# Fitting a minibinder to a YcgL domain

A tryptophan on one of the target's helices is the landmark of this site. Its broad indole ring lies at one end of a surface that runs across tyrosine-bearing strands to a loop carrying an arginine. The target is a YcgL domain-containing protein from Gammaproteobacteria, and the binder is a three-helix miniprotein of 72 residues. All structures and binding outcomes here are predictions, with no experimental support.

Target sequence: MKCTVFKSTRRDYTYLYLRDDLELEDIPEELRQLLGDTAEIMTLELSADRPLAQENVESVIANLETEGYHLQLPPKDDPSGWLDLPSAKETK

Starting binder: SNFNAYDIYRILRMMITYIDTISLKRQRELLGETREAIMRGAREGKISRRRFRQLMRLHREAARLYRERKAQ

In silico complex, binder last:
């Protein structure tokens, strides 16, 4: 599954995977407003046997197949310890 | 390229895992951009010494894979 990964410049820790045959104008208007301007990071060819660090790659591929895009929002928890979100680290 | 530590971590992990699907040109650009972001984050105190070592280790691995691919 070939796609392009974008980073939202408006929202930290927010990424968009876009199927190779689509353009940013093809995603829902509400989503474009949420993302604001985006920065293209890279083009990938995803496969179910190569895990992503922070997401279930099979879920990403399924969303790309059915919707043409996959939106990753900031995780509520940070099991990897790489997020620097005050709310994510302040549990008590 | 305003990458924080999490962005750098994700980018480097994607590069290592999917090295053969990313263009050589984009790999070189990302290696330069991520290294610069790591150094900037460390200078500005936004990346701890532990995270700096971890990110630089990942960057060296991604760079090694890039050199191996380029040599083929």

That tryptophan is the target's W82, surrounded at the start by the binder's Y6 and Y9 from helix 1 and R51, Q54 and L55 from helix 3. Helix 1 continues over the target's Y15, M42 and L44 to its R50 loop, while helix 2 also reaches M42. Each candidate is made from the template, meaning the best design so far, and compared with it.

## Candidate 1: N4T + D7Q + L55V

N4T + D7Q + L55V, compared with the template, is predicted to reduce affinity sharply. No reliable complex emerges, so we can only read the old contacts. The binder's D7 forms a salt bridge with the target's K7 and a hydrogen bond with its Y15, and neutral glutamine cannot replace that charge pairing. Valine shortens the side chain facing the target's W82, while the binder's N4 only grazes the target's Y13. Losing the charge is a plausible cause, but the edits cannot be separated. The starting design remains the template.

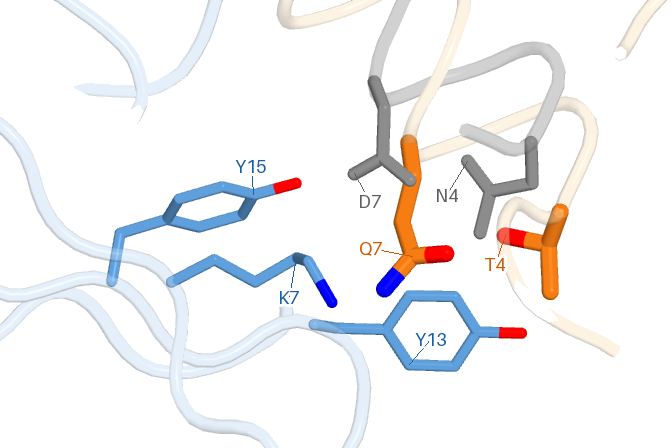
The D7Q and N4T edits near the target's K7, Y13 and Y15, with old side chains in gray, new ones in orange and target residues in blue. Here and below, any dashes link polar atoms that lie close in one sampled model; only those that persist from model to model count as bonds in the text.

## Candidate 2: T21I

Let's talk about T21I. It badly hurts predicted binding, leaving no dependable pose. The binder's T21, in the loop after helix 1, rests against the target's E45 and hydrogen-bonds to its backbone. Isoleucine is also branched, but it is bulkier and has no hydroxyl. I infer that this spot against the target's strand suits a small polar group, and the threonine stays.

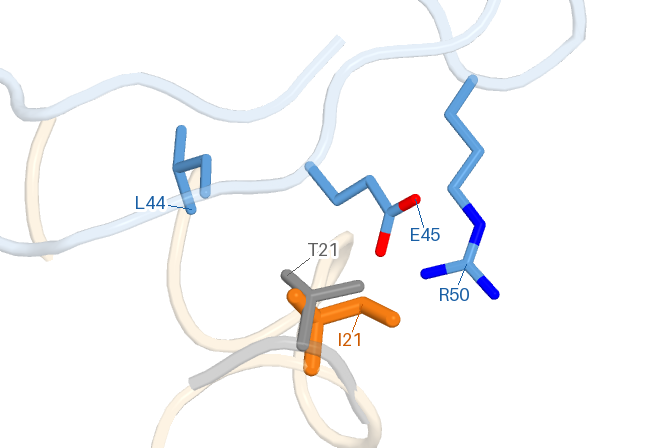
The T21I edit beside the target's L44, E45 and R50.

## Candidate 3: M14I

After M14I, the binder is predicted to hold the target more tightly than the template does. In helix 1, methionine lies against the target's Y17, M42 and L44, whereas isoleucine meets M42 and L52. The binder's R26 also loses its hydrogen bond to the backbone of the target's E40. The gain therefore does not come from more extensive contact. Perhaps a compact, less flexible hydrophobic side chain seats the helix better. M14I goes into the template.

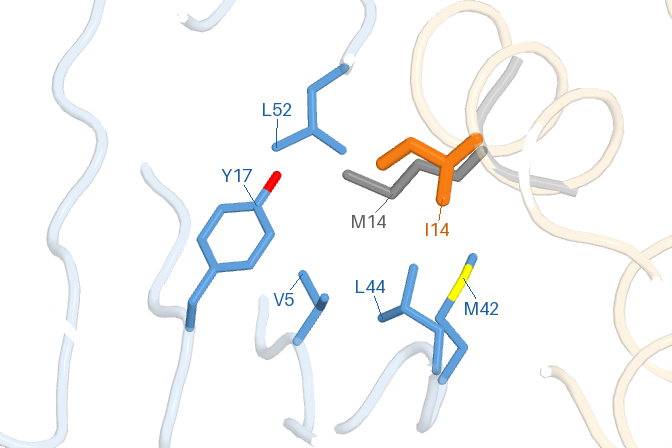
The M14I edit among the target's V5, Y17, M42, L44 and L52.

## Candidate 4: R13K

Next under evaluation is R13K, and the result is predicted to bind about as tightly as the template. Arginine at this helix 1 position leans on the target's A53, which lysine only brushes. The binder's R26 regains its bond to the target's E40 backbone. With no salt bridge at position 13, the form of the positive charge seems to matter little. The template keeps R13.

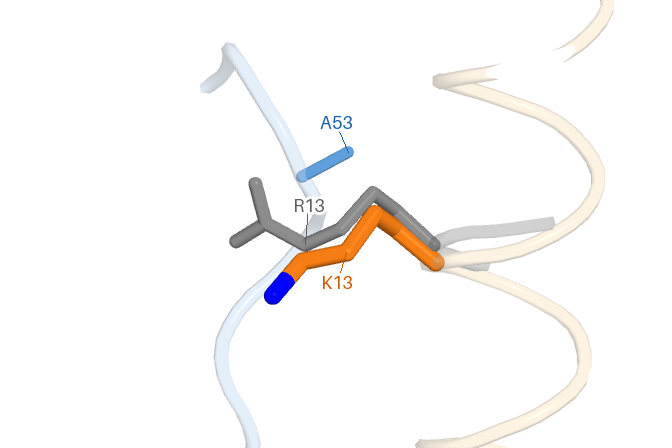
The R13K edit next to the target's A53.

## Candidate 5: L55M

Now, when it comes to L55M, predicted binding gets worse. Both side chains reach from helix 3 to the target's W82, and the bond from the binder's R26 to the target's E40 returns again, so the contacts do not explain the loss. Leucine may simply offer the indole a firmer surface than flexible methionine does. L55 is retained.

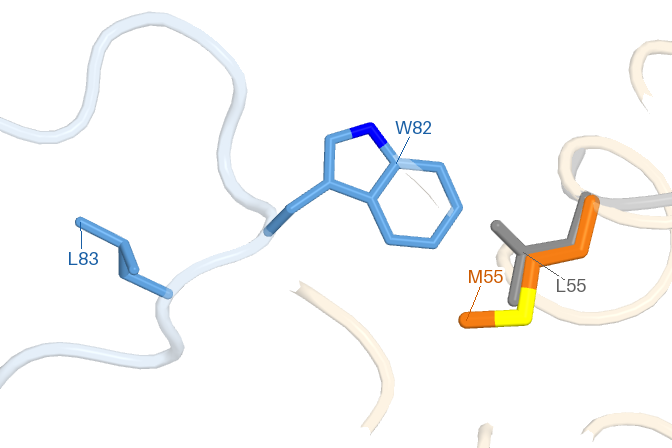
The L55M edit beside the target's W82 and L83.

## Candidate 6: Q27L

With Q27L applied, binding is predicted to be enhanced. Neither side chain at this helix 2 position makes lasting contact with the target. Elsewhere, the binder's I14 leaves the target's L52, and the R26 bond to the target's E40 reappears. That bond has now accompanied a tie, a loss and a gain, which makes it a poor explanation. Leucine favors helices and might steady the binder itself, though that is conjecture. Q27L joins M14I in the template.

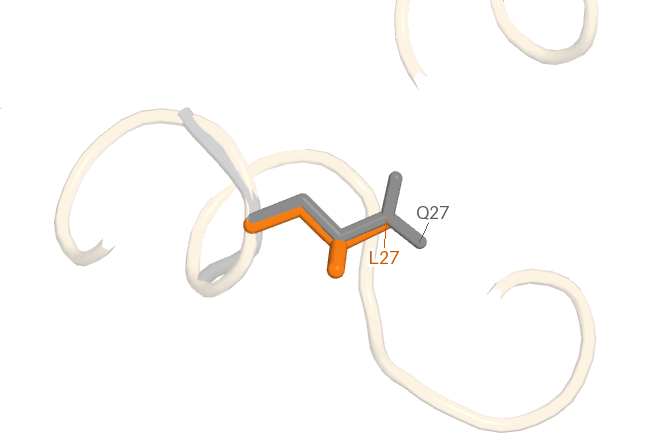
The Q27L edit, with no target residue close enough to be drawn.

## Candidate 7: I11V + Y18F + L55Q

Relative to the template, I11V + Y18F + L55Q is predicted to reduce affinity greatly. The binder's Y18, at the end of helix 1, nestles against the target's L44, E45, L46 and R50 and hydrogen-bonds to the backbone of S47 and R50. Phenylalanine keeps the packing and adds the target's L52, but loses those bonds. Valine still reaches the target's I41, and glutamine still meets its W82, though with a polar group. The missing hydroxyl is my main suspect, but it is not tested alone. None of these edits is kept.

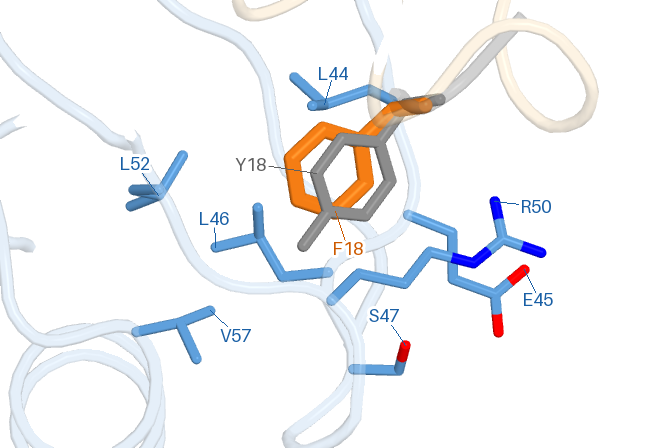
The Y18F edit amid the target's L44, E45, L46, S47, R50, L52 and V57.

## Candidate 8: Y9H + R10L + R69Y

Consider Y9H + R10L + R69Y. The combination helps predicted binding. Histidine preserves tyrosine's packing against the target's W82 and adds a hydrogen bond to it. At binder position 10, arginine lies on the target's Y15, hydrogen-bonds to Y17 and forms a salt bridge with E55. Leucine gives up those polar links and settles on the target's Y15 and Q54. Position 69, in helix 3, stays clear of the target with either residue.

A hydrophobic side chain may suit the aromatic surface of the target's Y15 better than a long charged one, but no single edit can be credited. All three enter the template.

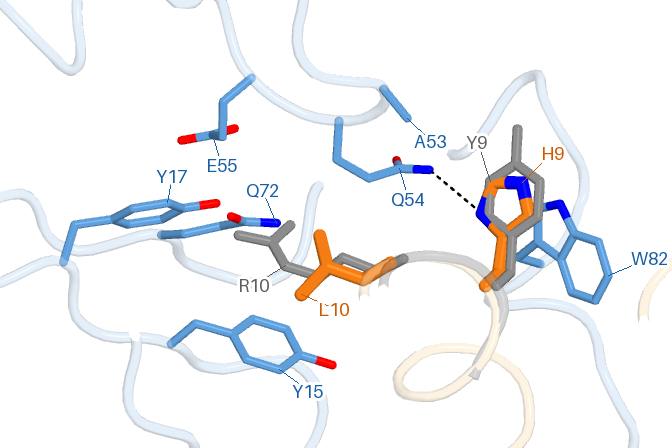
The R10L and Y9H edits near the target's Y15, Y17, A53, Q54, E55, Q72 and W82.

## Candidate 9: L10G + I14V + T17Y

After L10G + I14V + T17Y, the binder's predicted hold is far looser than the template's. Glycine abandons the target's Y15 and Q54, just skimming A53, and tends to destabilize a helix. Valine keeps the target's M42 and adds L44. Tyrosine retains the backbone hydrogen bond to the target's R50 but shifts its packing from R50 to P51.

Nearby, the binder's Y18 picks up the target's L52 but loses its bond to S47, and the binder's T21 lets go of the target's L44 and the E45 backbone. This suggests that the end of helix 1 is seated less well. The template stands.

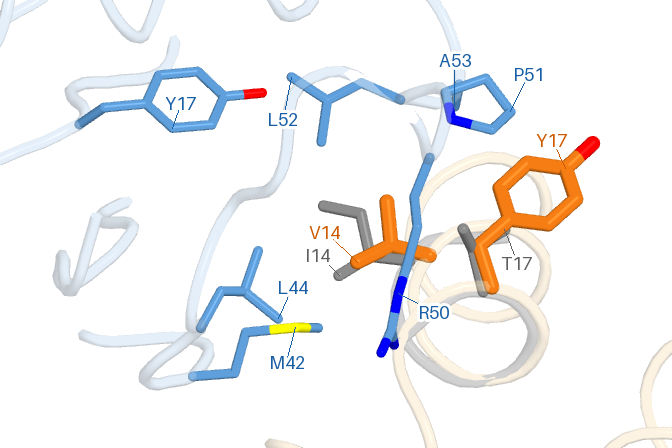
The I14V and T17Y edits by the target's Y17, M42, L44, R50, P51, L52 and A53.

## Candidate 10: I14M + M15E + L30M

Here we evaluate I14M + M15E + L30M, which yields a much looser predicted binder with no trustworthy pose. In the template, the binder's I14 and L30 both press on the target's M42, and its M15 lightly touches it. The edits undo the earlier change at position 14, make position 30 more flexible and bring a negative charge toward this hydrophobic patch. The starting design docks with M14, so that reversion alone seems an unlikely explanation. All three are dropped.

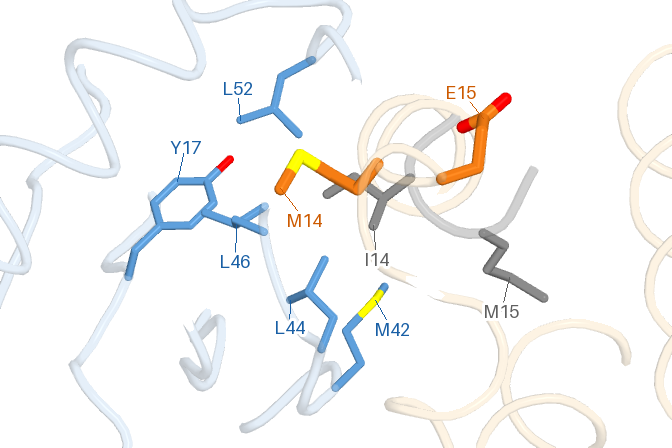
The I14M and M15E edits, laid onto the earlier design's pose, near the target's Y17, M42, L44, L46 and L52.

## Candidate 11: F3I + L10A + Y18Q

As for F3I + L10A + Y18Q, predicted binding gets far worse, and the binder cannot be placed with confidence. The edits remove the ring lying against the target's K7, trim the leucine on its Y15 and Q54, and replace the tyrosine fitted between its L44 and R50. Glutamine can hydrogen-bond, but lacks tyrosine's rigid face and reach. This agrees with the earlier losses involving binder positions 10 and 18, without isolating either. The template is unchanged.

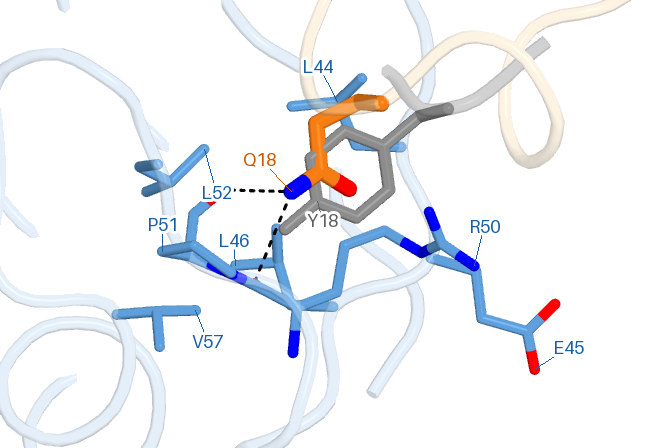
The Y18Q edit among the target's L44, E45, L46, R50, P51, L52 and V57.

## Candidate 12: M15I + I22P + L30R

With M15I + I22P + L30R applied, predicted binding is maintained, despite considerable rearrangement. Isoleucine at position 15 sits more fully on the target's M42, while the loop proline keeps M42 but loses L44. Arginine lies along the target's I41 and M42 and hydrogen-bonds to the backbone of E40 and I41.

The binder's R26 trades its bond to the target's I41 for a salt bridge with E40. The binder's F3 and Y18 gain some packing, but I14 leaves the target's M42 and Y18 loses its bond to the target's S47. These changes may offset one another, and the edits are not adopted.

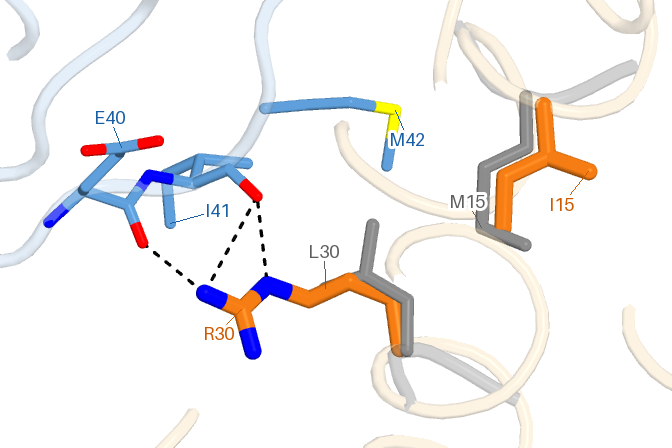
The L30R and M15I edits against the target's E40, I41 and M42.

## Candidate 13: I22L

I22L is predicted to reduce affinity steeply against the template, with no convincing complex remaining. The binder's I22 lies across the target's M42 and L44. Leucine has the same size and similar hydrophobicity, but branches farther from the backbone. Since proline is tolerated here alongside other edits, isoleucine is not indispensable. The position may need its bulk held close to the main chain, as both isoleucine and proline allow. I22 stays.

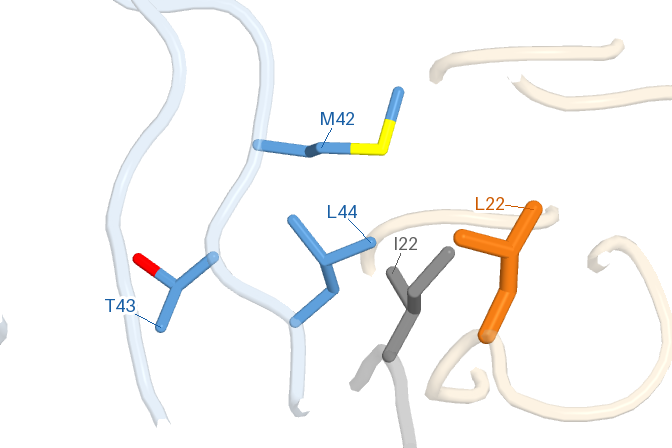
The I22L edit, laid onto the earlier design's pose, beside the target's M42, T43 and L44.

## Candidate 14: A5S

Let's turn to A5S. It makes no real difference to predicted binding. Alanine, at the start of helix 1, touches the target's W82, and serine does not sustain that contact. This small part of the tryptophan's surroundings appears dispensable, but serine offers no advantage and is not kept.

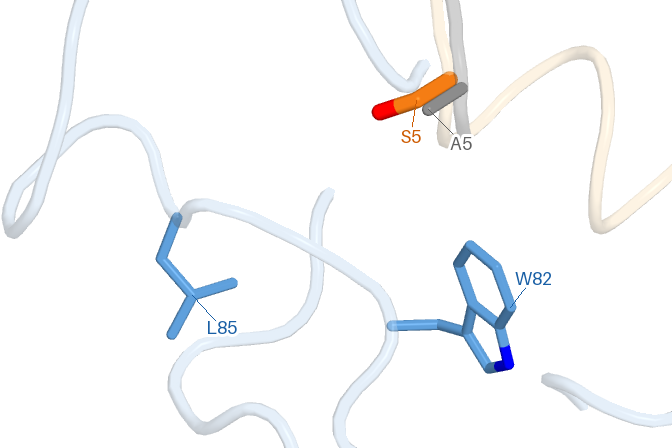
The A5S edit near the target's W82 and L85.

## Candidate 15: N2F + I14R + M15F

After N2F + I14R + M15F, the binder is predicted to hold on much more loosely, and its pose is unresolved. The binder's N2 only grazes the target's K7, as its M15 does the target's M42, and both become bulky rings. I14R puts a long charged side chain where isoleucine meets the hydrophobic M42. Buried charge or crowding could each be responsible. The template carries on without these edits.

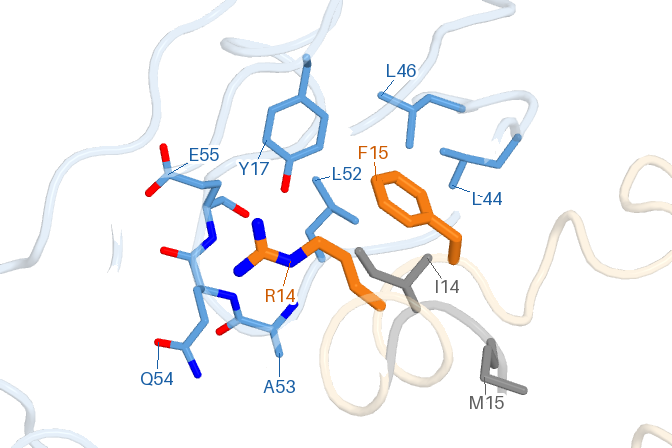
The I14R and M15F edits, laid onto the earlier design's pose, near the target's Y17, L44, L46, L52, A53, Q54 and E55.

## Candidate 16: R51F

The edit now being evaluated is R51F, and the predicted binding is about as tight as the template's. From helix 3, arginine lies against the target's W82 and hydrogen-bonds to its G81 backbone. Phenylalanine keeps only the packing. The binder's Y6 gains the target's P75, while its L10 slips off the target's Q54 and its L55 off W82. Either flat group seems able to cover the indole, perhaps compensating for the small shifts around it. R51 remains.

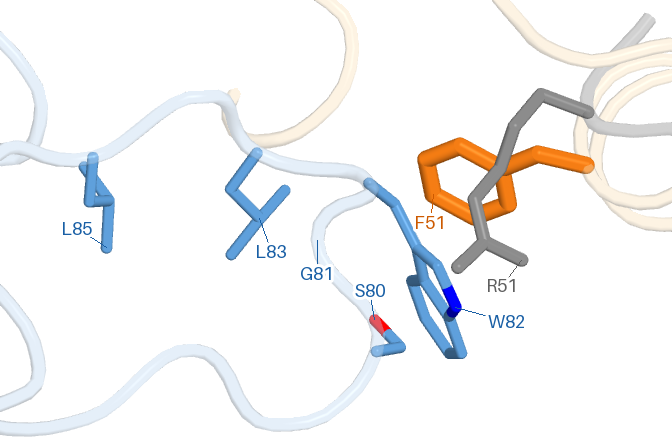
The R51F edit alongside the target's S80, G81, W82, L83 and L85.

## Candidate 17: R13D

When it comes to R13D, predicted binding stays where it is. Aspartate still contacts the target's A53 and adds a hydrogen bond to its backbone. The binder's Y6 gains a backbone hydrogen bond with the target's Q54, and its Y18 reaches the target's L52, without net benefit. Together with R13K, this suggests that position 13 accepts either charge. The template retains arginine.

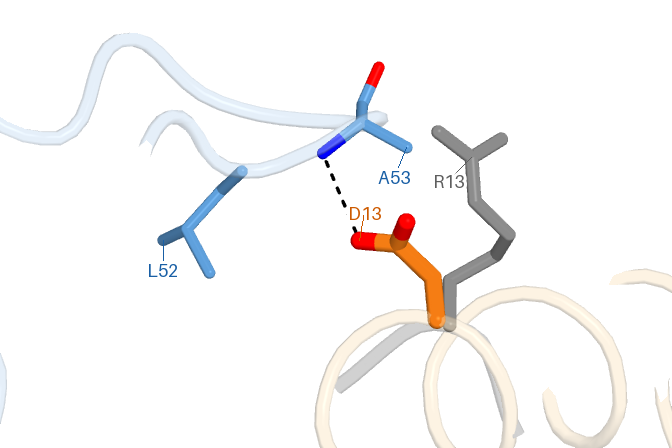
The R13D edit next to the target's L52 and A53.

## Candidate 18: N2I + D7G + I14V

With N2I + D7G + I14V applied, predicted binding is reduced. Position 2 still only brushes the target's K7, valine still meets its M42, and the binder's F3 picks up the target's I41. The conspicuous change is at position 7, where glycine forfeits the salt bridge to the target's K7 and the hydrogen bond to its Y15. That echoes the candidate containing D7Q, although neither isolates the aspartate. These edits are set aside.

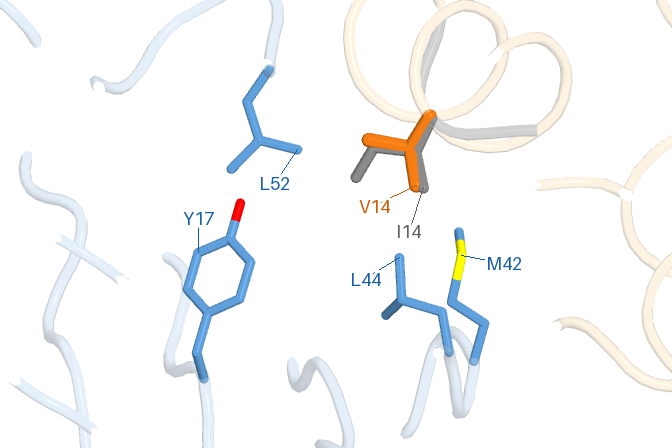
The I14V edit among the target's Y17, M42, L44 and L52.

## Candidate 19: H9N

H9N, compared with the template, is predicted to preserve affinity. Asparagine stays against the target's W82 but loses histidine's hydrogen bond, while the binder's I14 regains the target's L52. Neither that bond nor a ring seems essential at position 9, which cautions against crediting the bond for the gain in candidate 8. H9 is kept.

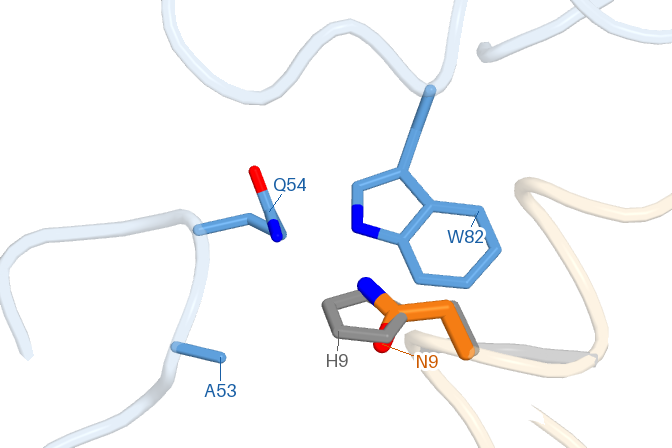
The H9N edit near the target's A53, Q54 and W82.

## The best design

Candidate 8 is the best overall, carrying Y9H + R10L + M14I + Q27L + R69Y. Its interface is modelled with confidence, and it is predicted to bind far better than the starting design.

Final binder: SNFNAYDIHLILRIMITYIDTISLKRLRELLGETREAIMRGAREGKISRRRFRQLMRLHREAARLYREYKAQ

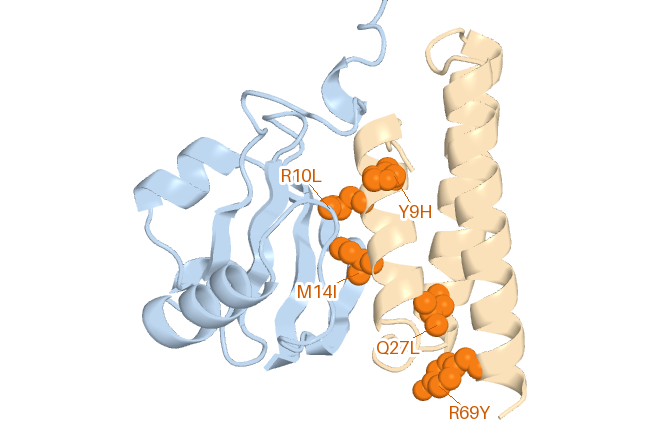
The whole final complex, with the target in pale blue, the binder in pale orange and side chains that differ from the start as orange spheres.

## What this target wants

The predictions favor a helix laid across the target's strands, with hydrophobic contacts in the middle and polar anchors toward its ends. On the binder, that means L10 against the target's Y15 and Q54, a compact I14 on its M42, and I22 across M42 and L44. D7 pairs with the target's K7 and Y15, Y18 offers both ring and hydroxyl to the stretch from L44 to R50, and a small polar T21 meets the E45 backbone. The binder's T17 and D20 engage the target's R50, though neither is tested alone.

Around the target's W82, the favored design keeps Y6, itself never varied, and leucine at position 55. Binder positions 5, 9, 13 and 51 tolerate the single edits tried, and leucine is preferred over glutamine at position 27, away from the interface.

The clearest edits to avoid are T21I and I22L, followed by L55M. Combined edits also argue, less directly, against removing the charge at 7, shrinking 10, putting charge at 14 or 15, and replacing the tyrosine at 18. Above all, the predictions favor a close match of shape, since even a seemingly conservative swap can cost the whole pose.